# An antibody Fv against a bacterial nucleotidyltransferase

The target is a bacterial nucleotidyltransferase: MKRIHVTSREEVLRILGAALPELRERYGVRRLALYGSFAHGQPGPESDVDLLVELERPLGLVFVDLVYDLERKLGRKVELLTFDTLKFNQEHPRYQEIALNIQRTLTNVETPTR

Starting antibody Fv: VH: QVQLQESGPGLVAPSQSLSITCTVSGFDLFSAGINWVRQPPGKGLEWLGMIFQAGDTLYNSALKSRLSISKDNSKSQVFLKMNSLHTDDTARYYCARYISYSDFYWGQGTTLTVSS VL: DIVLTQSPASLSASVGETVTITCRASGNIYNRLAWYQQKQGKSPQLLVYYADDLADGVPSRFSGSGSGTQYSLKINSLQPDDFGSYYCQHSGDNYITFGGGTKLEIK

A model of the two together, with the target as the first chain:
């Protein structure tokens, strides 16, 4: 099987968009969004894929399975945060700048056109 | 650079309570879960529990009634508390970052001796 | 909860030999298994995750294999630094557990 290794914003959005029904069923994913260098269209050769996820309920250790599954789908390391974690921490001074930057650069993953 | 460092009292009497602190640097506690694992002298590894990014916890079911894990994100500290200590609780105690299957990063550990 | 049984509990081998350590799970763990090396006086270090994925910086003479309830760590061409203890580890949905360990000693 050919190994996937994404190099562009468009590849990330296409692969994850196609995967959303599976991710919803297996992990309770409500929303998935891209931020960081891939969202800007300027990923480097070593860039992680930065993702933000909204979950129907806490996953516990199954969260680690979700990270691994996303990494396999994209062929890159994934940094995965939840929307709840971001909201909970955005009042802390050192995290306000991070939270604001993420909000500015979000690109939602969309399912293919209905 | 990711670092985790455990600190604790070293020596505690039986029936007393323990508090060990894990101080982290090189990453933020809101982005990673932290595990606690212990190892009695000459024995294997035993998972105690963990605290997730959002503050929810899991515990080893055999020890759950005696354990509490909490954190202070602003201080970059995670706390392990254990009540009703026995001499069998003598061990080296580790904290470890766990983000993904490939990202399990351990502190150096701190030794606790439970003795009269 | 899943119980992991490692075998052998201890093993003697010479530099240059190939050894295999096994980990048996009490039920299917769907490759959610890792291997750790712990040298005397040191913290454990990850070798293999998800049954057969090699961790960064780990020499290719280490390899993991298995599925279902049976998993193995193979070490080809043993080096002096390979002697120490080895642990398998399973991440369940709401717990983590370790095997009992295998002590690898120089013959």
């Amino acid at each position: 099987m050919k190994r996937i290794h994404v190099t562009s914003r468009e590849e990330v959005l296409r692969i994850l968009g196609a995967a959303l029904p599976e991710l919803r069923e297996r992990y309770g994913v409500r929303r998935l969004a891209l931020y960081g260098s891939f969202a800007h269209g300027q990923p480097g050769p070593e860039s992680d894929v930065d993702l933000l996820v909204e979950l129907e309920r806490p996953l516990g250790l199954v969260f680690v399975d979700l990270v691994y599954d996303l990494e396999r789908k994209l062929g890159r390391k994934v940094e995965l945060l939840t929307f709840d974690t971001l909201k909970f921490n955005q009042e802390h001074p050192r995290y306000q700048e991070i939270a604001l930057n993420i909000q500015r650069t979000l690109t939602n993953v969309e399912t293919p056109t209905r | 650079q990711v670092q985790l460092q455990e600190s604790g009292p070293g020596l505690v009497a039986p029936s007393q309570s323990l508090s060990i602190t894990c101080t982290v640097s090189g990453f933020d506690l809101f982005s990673a879960g932290i595990n606690w694992v212990r190892q009695p002298p000459g024995k294997g590894l035993e998972w105690l529990g963990m605290i997730f990014q959002a503050g929810d916890t899991l515990y080893n079911s055999a020890l759950k009634s005696r354990l509490s894990i909490s954190k202070d994100n602003s201080k970059s500290q995670v706390f392990l508390k254990m009540n009703s200590l026995h001499t069998d609780d003598t061990a080296r105690y580790y904290c470890a970052r766990y983000i993904s299957y490939s990202d399990f990063y351990w502190g150096q550990g701190t030794t606790l001796t439970v003795s009269s | 909860d899943i119980v992991l049984t490692q075998s052998p509990a201890s093993l003697s081998a010479s530099v240059g030999e190939t050894v295999t350590i096994t980990c048996r799970a009490s039920g299917n763990i769907y490759n959610r298994l890792a291997w750790y090396q712990q040298k005397q006086g040191k913290s454990p270090q990850l070798l293999v995750y998800y049954a057969d994925d090699l961790a960064d910086g780990v020499p290719s003479r280490f390899s993991g294999s298995g599925s279902g309830t049976q998993y193995s760590l193979k070490i080809n061409s043993l080096q002096p630094d390979d002697f120490g203890s080895y642990y398998c580890q399973h991440s369940g949905d709401n717990y983590i557990t370790f095997g009992g360990g295998t002590k690898l000693e120089i013959k």

All structures and binding outcomes described here are computed predictions, and none has been measured.

## The heavy-chain loops

Step 1, H:F30→V + H:Y98→K, is predicted to impair binding. (H: and L: mark the antibody's heavy and light chains, target residues have no prefix, and numbering is sequential along each chain.) H:F30 lies against T85, N89 and Y95, and valine lets go of T85. H:Y98 covers L61 and V64, while lysine reaches only V64 and brings a charge to a nonpolar surface. Either change could be responsible, and the starting Fv remains the working design.

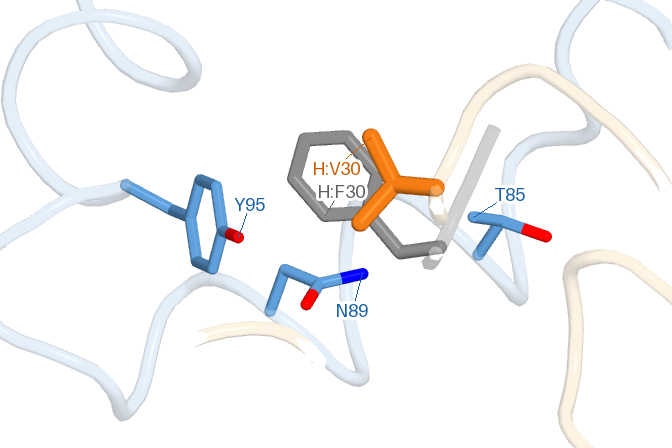
H:F30→V beside T85, N89 and Y95, with the old side chain gray, the new one orange and target residues blue. These views use one predicted model apiece and draw its polar contacts as dashes; the description keeps to bonds found in a majority of the models.

Step 2, H:Y98→M, leaves predicted binding about the same and is not kept. Methionine preserves the contacts with L61 and V64, so a flexible nonpolar chain seems able to replace the ring. Elsewhere, H:F30 adds L81 and I98, and H:N73 adds Y95, to no evident benefit.

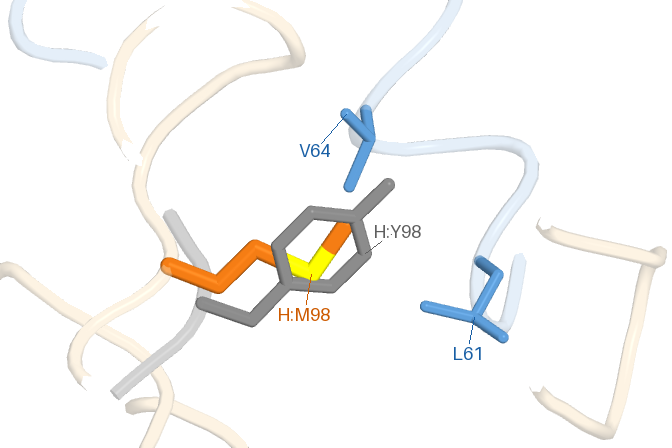
H:Y98→M with target residues L61 and V64.

In step 3, H:A54→I + H:Y98→A is predicted to impair binding severely. Beforehand, H:A54 only grazes T85 and H:Y98 rests on L61 and V64; afterward, the antibody cannot be placed reliably. Alanine may leave that hydrophobic patch uncovered, or isoleucine may crowd T85.

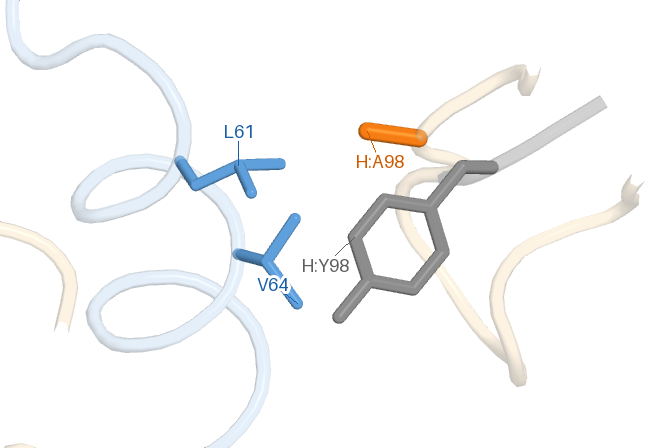
H:Y98→A beside the target's L61 and V64.

Predicted binding weakens with step 4, H:F30→T + H:S31→T. H:T31 settles against L81, which serine hardly reaches, but H:T30 retains only a trace of the contacts with T85, N89 and Y95. The added methyl group probably cannot make up for losing a broad aromatic face.

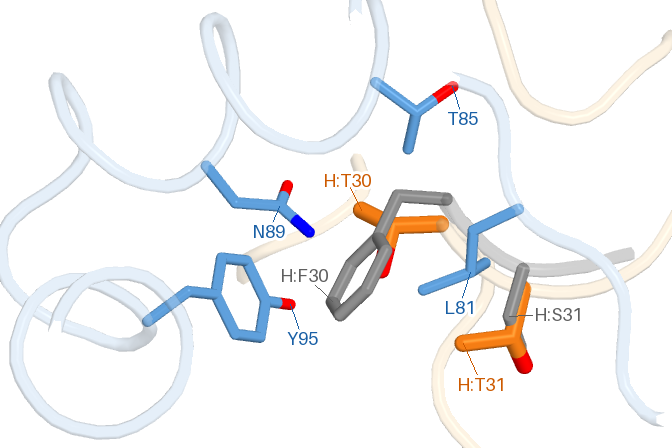
H:F30→T + H:S31→T among target residues L81, T85, N89 and Y95.

## Around the target helix that carries L61

Step 5, L:N94→L, is predicted to impair binding greatly. The asparagine merely brushes L61, leucine finds no lasting contact, and H:S100 loses its contact with V67. These small differences do not explain so large an effect, though an altered CDR-L3 shape might.

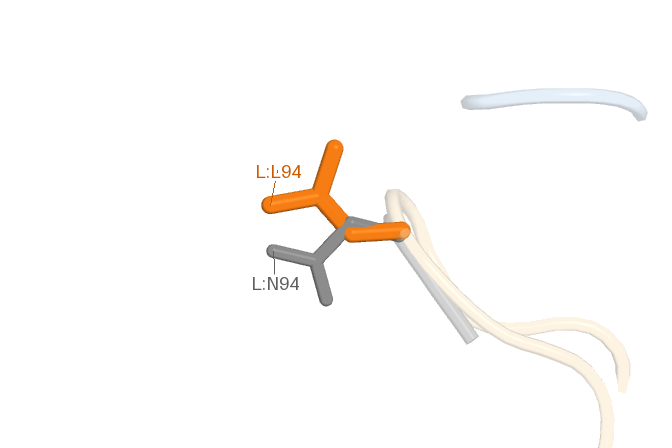
L:N94→L, with the old binder laid onto the new pose and no target residue near enough to draw.

Step 6, H:L58→N + H:Y101→N, brings a large predicted loss of binding. H:L58 normally touches L61, while H:Y101 lies along V64, D65 and Y68 and hydrogen-bonds to D65. The variant has no dependable pose. Short polar amides are presumably poor substitutes on this largely hydrophobic helix face, but their effects cannot be separated.

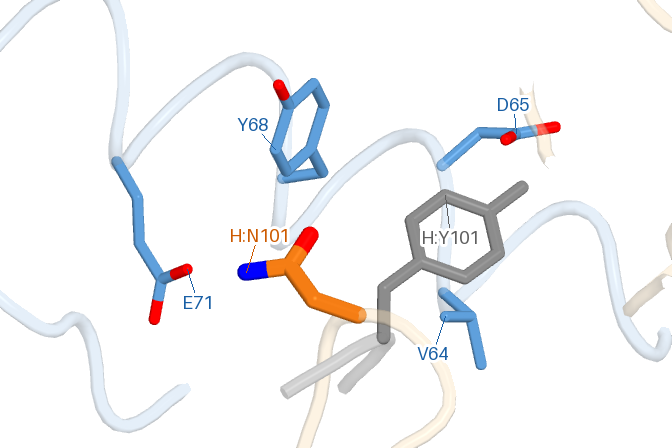
H:Y101→N laid onto the earlier pose, beside target residues V64, D65, Y68 and E71.

Step 7, L:S91→T, is predicted to improve binding. Serine has no stable target contact, whereas threonine reaches L61, although H:F30 slips off T85. Threonine keeps the hydroxyl and adds a methyl group, which plausibly fills out the pocket that H:M50, H:F52, H:L58, H:Y98 and L:I96 form around L61. This change enters the working design.

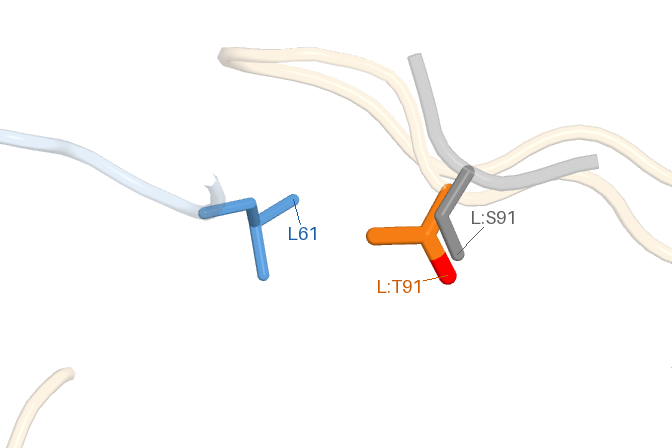
L:S91→T next to the target's L61.

## CDR-H2 and the light-chain loops

Step 8, H:A54→E + H:I99→L, makes little difference to predicted binding and is set aside. Glutamate trades alanine's contact with T85 for a hydrogen bond to T82. H:I99 skims V67, and leucine likewise only skims V64, V67 and E79. The new bond may simply repay the cost of taking water from a carboxylate.

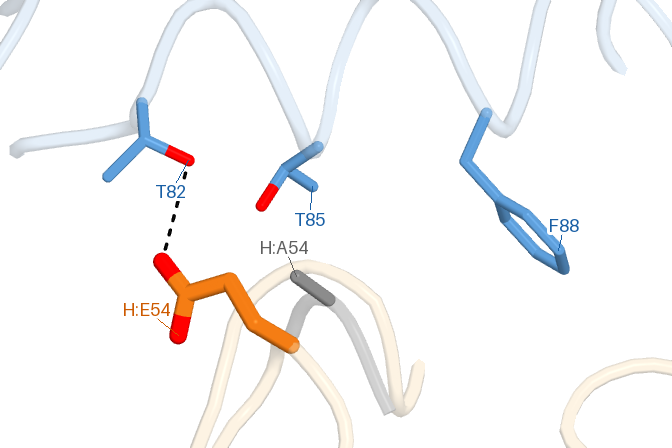
H:A54→E with target residues T82, T85 and F88.

With step 9, H:F52→G + L:Y50→K, binding is predicted to suffer badly. H:F52 ordinarily covers G60 and L61, and L:Y50 leans on Y68. Without these rings, no trustworthy complex emerges. Glycine probably opens the L61 pocket and lysine offers Y68 no flat surface, but either could dominate.

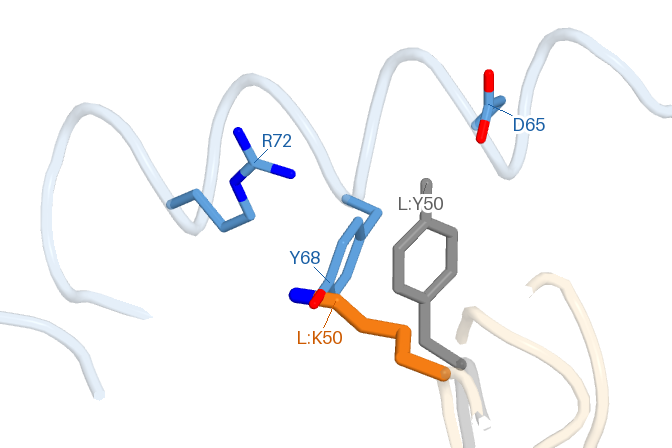
L:Y50→K laid onto the earlier pose, near target residues D65, Y68 and R72.

Step 10, H:A54→E alone, leaves predicted binding essentially unchanged. This time glutamate rests against T85, as alanine does. Its neighbor H:Q53 gains a hydrogen bond to the L80 backbone and a contact with L81, and H:S74 meets R94. Extra contacts evidently need not make a better design, and the change is not adopted.

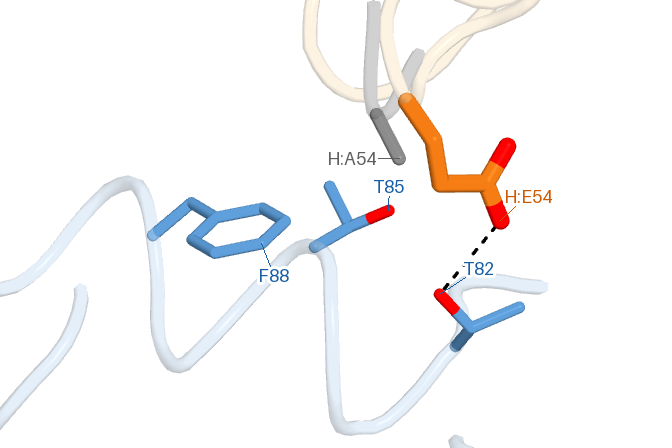
The single change H:A54→E beside the target's T82, T85 and F88.

Step 11, H:G55→S + L:D93→L, is predicted to impair binding. Neither H:G55 nor its replacement holds a target contact. Leucine keeps the main-chain hydrogen bond between L:D93 and L61 but loses the contact with V62. The cause is unclear from these contacts and could lie in the shape of either loop.

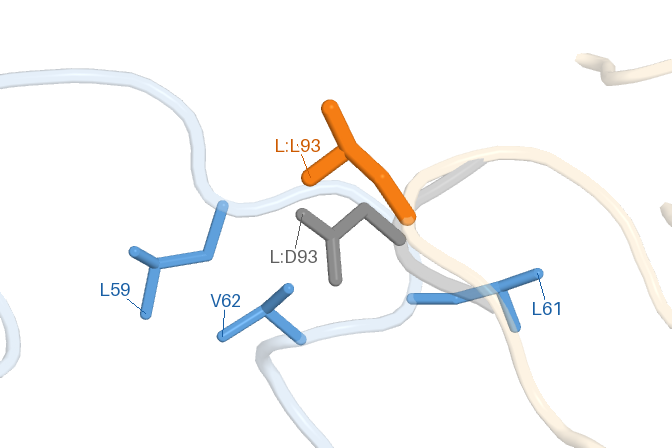
L:D93→L with target residues L59, L61 and V62.

## CDR-H1 and the surface from L81 to Y95

A steep fall in predicted binding follows step 12, H:F30→L + L:Y50→W. In the working design, H:F30 touches L81, N89, Y95 and I102. Leucine keeps N89 and Y95 and picks up T85, but gives up the hydrophobic L81 and I102. Tryptophan still meets Y68, as tyrosine does. Shallower packing by H:L30 or the extra bulk of L:W50 could account for the result.

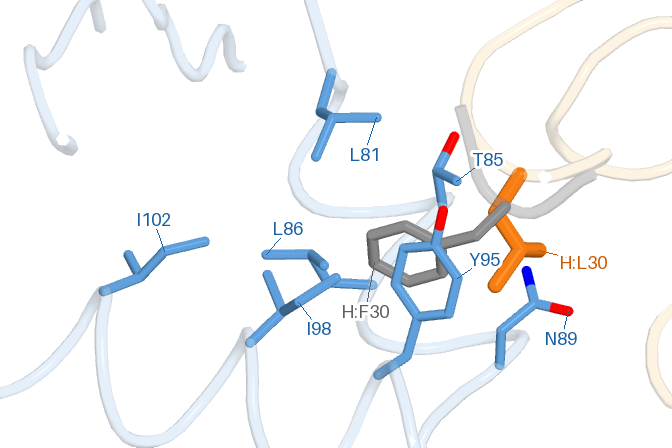
H:F30→L amid target residues including L81, T85, N89, Y95 and I102.

Step 13, H:F30→N + H:Y101→A, is predicted to impair binding heavily. It removes both the ring facing L81, N89, Y95 and I102 and the ring spanning V64, D65 and Y68, along with the hydroxyl that can bond to D65. The resulting pose is too uncertain to interpret, perhaps because separate patches lose their cover at once.

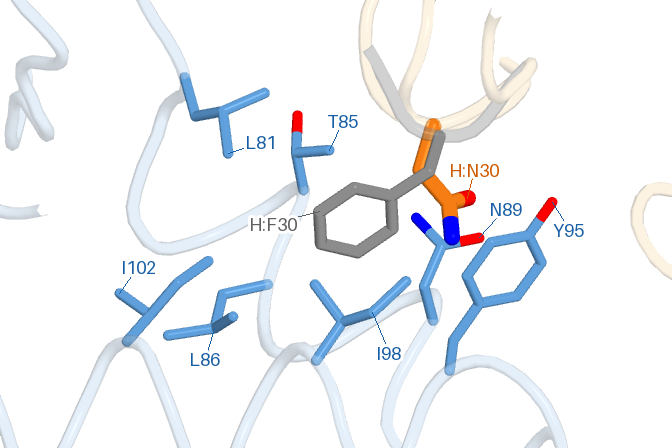
H:F30→N laid onto the earlier pose, with target residues including L81, N89, Y95 and I102.

In step 14, H:F30→E + L:I96→V, predicted binding drops sharply. The antibody adopts a different pose, in which glutamate keeps none of the phenylalanine's contacts and valine only grazes L61, where isoleucine fits snugly. The cost of burying a charge and a looser L61 pocket are both plausible causes.

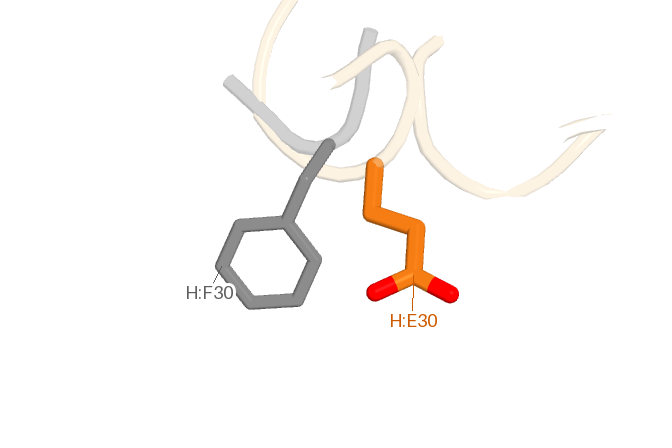
H:F30→E, with the old binder laid onto the new pose and no target residue within drawing range.

Step 15, H:S31→K + H:A54→E, is predicted to improve binding, and both changes join the working design. Lysine lies against L81, which serine scarcely reaches, probably using its methylene chain. Where alanine meets only T85, glutamate contacts T82, D84 and T85 and hydrogen-bonds to T82, despite the nearby negative charge of D84. H:Q53 also gains contact with L81 and hydrogen bonds to the backbone of L80 and T82.

Because H:A54→E alone is neutral in step 10, the gain appears to need H:K31, acting either by itself or together with the glutamate.

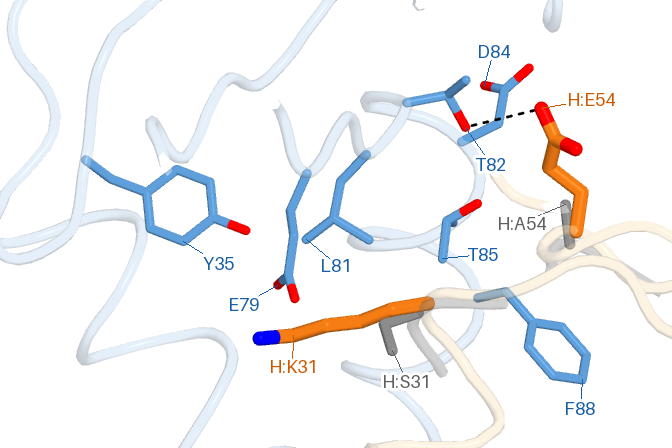
H:S31→K + H:A54→E with target residues including L81, T82, D84 and T85.

## The L61 pocket and the strand at L81

Step 16, H:Y98→H + L:N94→R, has no clear effect on predicted binding and is not retained. Histidine keeps V64 but loses L61, while arginine, like asparagine, only brushes L61. Unless the changes offset each other, the contact between H:Y98 and L61 is dispensable. The loss in step 5 may likewise reflect a problem with leucine more than a need for asparagine.

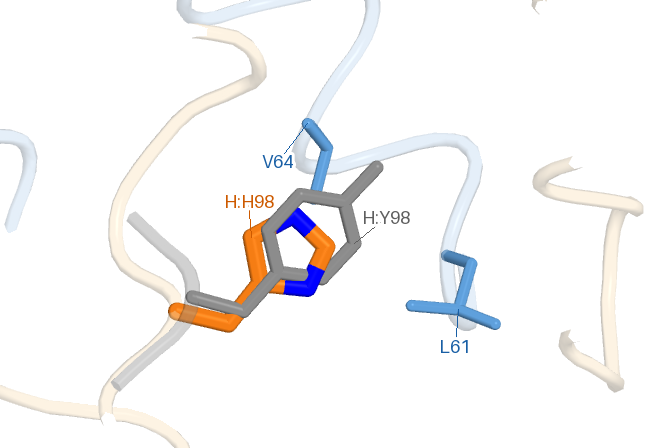
H:Y98→H near target residues L61 and V64.

Step 17, H:F30→Y + H:Q53→K, is predicted to impair binding markedly. Tyrosine retains L81, N89 and Y95 and adds T85. Lysine touches F63 and L81 but forfeits glutamine's hydrogen bonds to T85 and to the backbone of L80 and T82, although H:E54 now bonds to T85. An amide can both donate and accept hydrogen bonds along a strand, whereas lysine's amine only donates. That is a likely cause, though the tyrosine hydroxyl may also fit poorly.

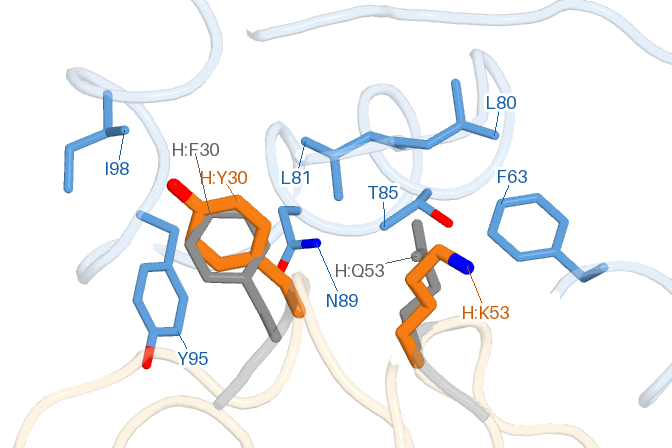
H:F30→Y + H:Q53→K with target residues including F63, L80, L81, T85 and Y95.

Step 18, H:F104→N + L:D93→P, is predicted to improve binding, and both changes are kept. Neither H:F104 nor the asparagine makes a lasting target contact. Proline preserves the main-chain hydrogen bond to L61 and loses V62, just as leucine does in step 11, so that loss cannot explain both outcomes. Elsewhere, H:S76 gains a hydrogen bond to R94 and H:E54 leaves T85. Proline may stiffen CDR-L3 in a suitable shape, but an indirect effect of H:N104 is also possible.

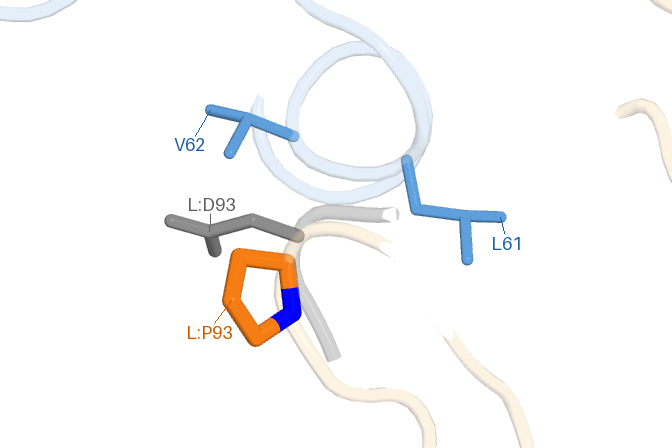
L:D93→P beside the target's L61 and V62.

## The interface as a whole

The best design carries H:S31→K + H:A54→E + H:F104→N + L:S91→T + L:D93→P. It is predicted to bind far better than the starting Fv, and its interface is modelled with confidence.

Final sequence: VH: QVQLQESGPGLVAPSQSLSITCTVSGFDLFKAGINWVRQPPGKGLEWLGMIFQEGDTLYNSALKSRLSISKDNSKSQVFLKMNSLHTDDTARYYCARYISYSDNYWGQGTTLTVSS VL: DIVLTQSPASLSASVGETVTITCRASGNIYNRLAWYQQKQGKSPQLLVYYADDLADGVPSRFSGSGSGTQYSLKINSLQPDDFGSYYCQHTGPNYITFGGGTKLEIK

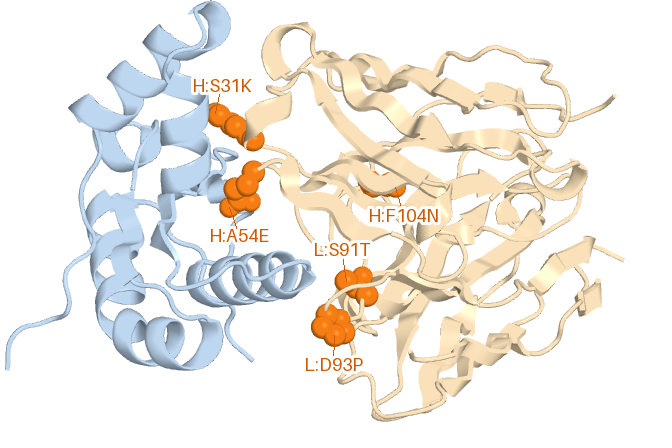
The final complex, with the target pale blue, the binder pale orange and side chains that differ from the start as orange spheres.

The predictions favor a close, largely nonpolar pocket around L61, built from H:M50, H:F52, H:L58, L:T91 and L:I96, with a main-chain hydrogen bond from L:P93. Beside it, H:Y98 covers V64, a role that methionine also fills. Farther along the helix, H:Y101, L:Y49 and L:Y50 present rings to Y68, while D65 takes a hydrogen bond from H:Y101 and a salt bridge from L:R32.

On the surface from L80 to Y95, the favored arrangement has the ring of H:F30 against L81, N89 and Y95, and the amide of H:Q53 bonded to the strand backbone. The long side chains of H:K31 and H:E54 reach L81 and T82, and the polar framework residues H:N73, H:S74 and H:S76 add hydrogen bonds around N89, R94 and Y95.

The predictions disfavor stripping away the aromatic contacts, opening the L61 pocket or replacing the H:Q53 amide with lysine. Every variant lacking H:F30 also fares worse, although all these warnings rest on paired changes. The one substitution predicted to impair binding on its own is L:N94→L, a reminder that a residue with little target contact may still be costly to change.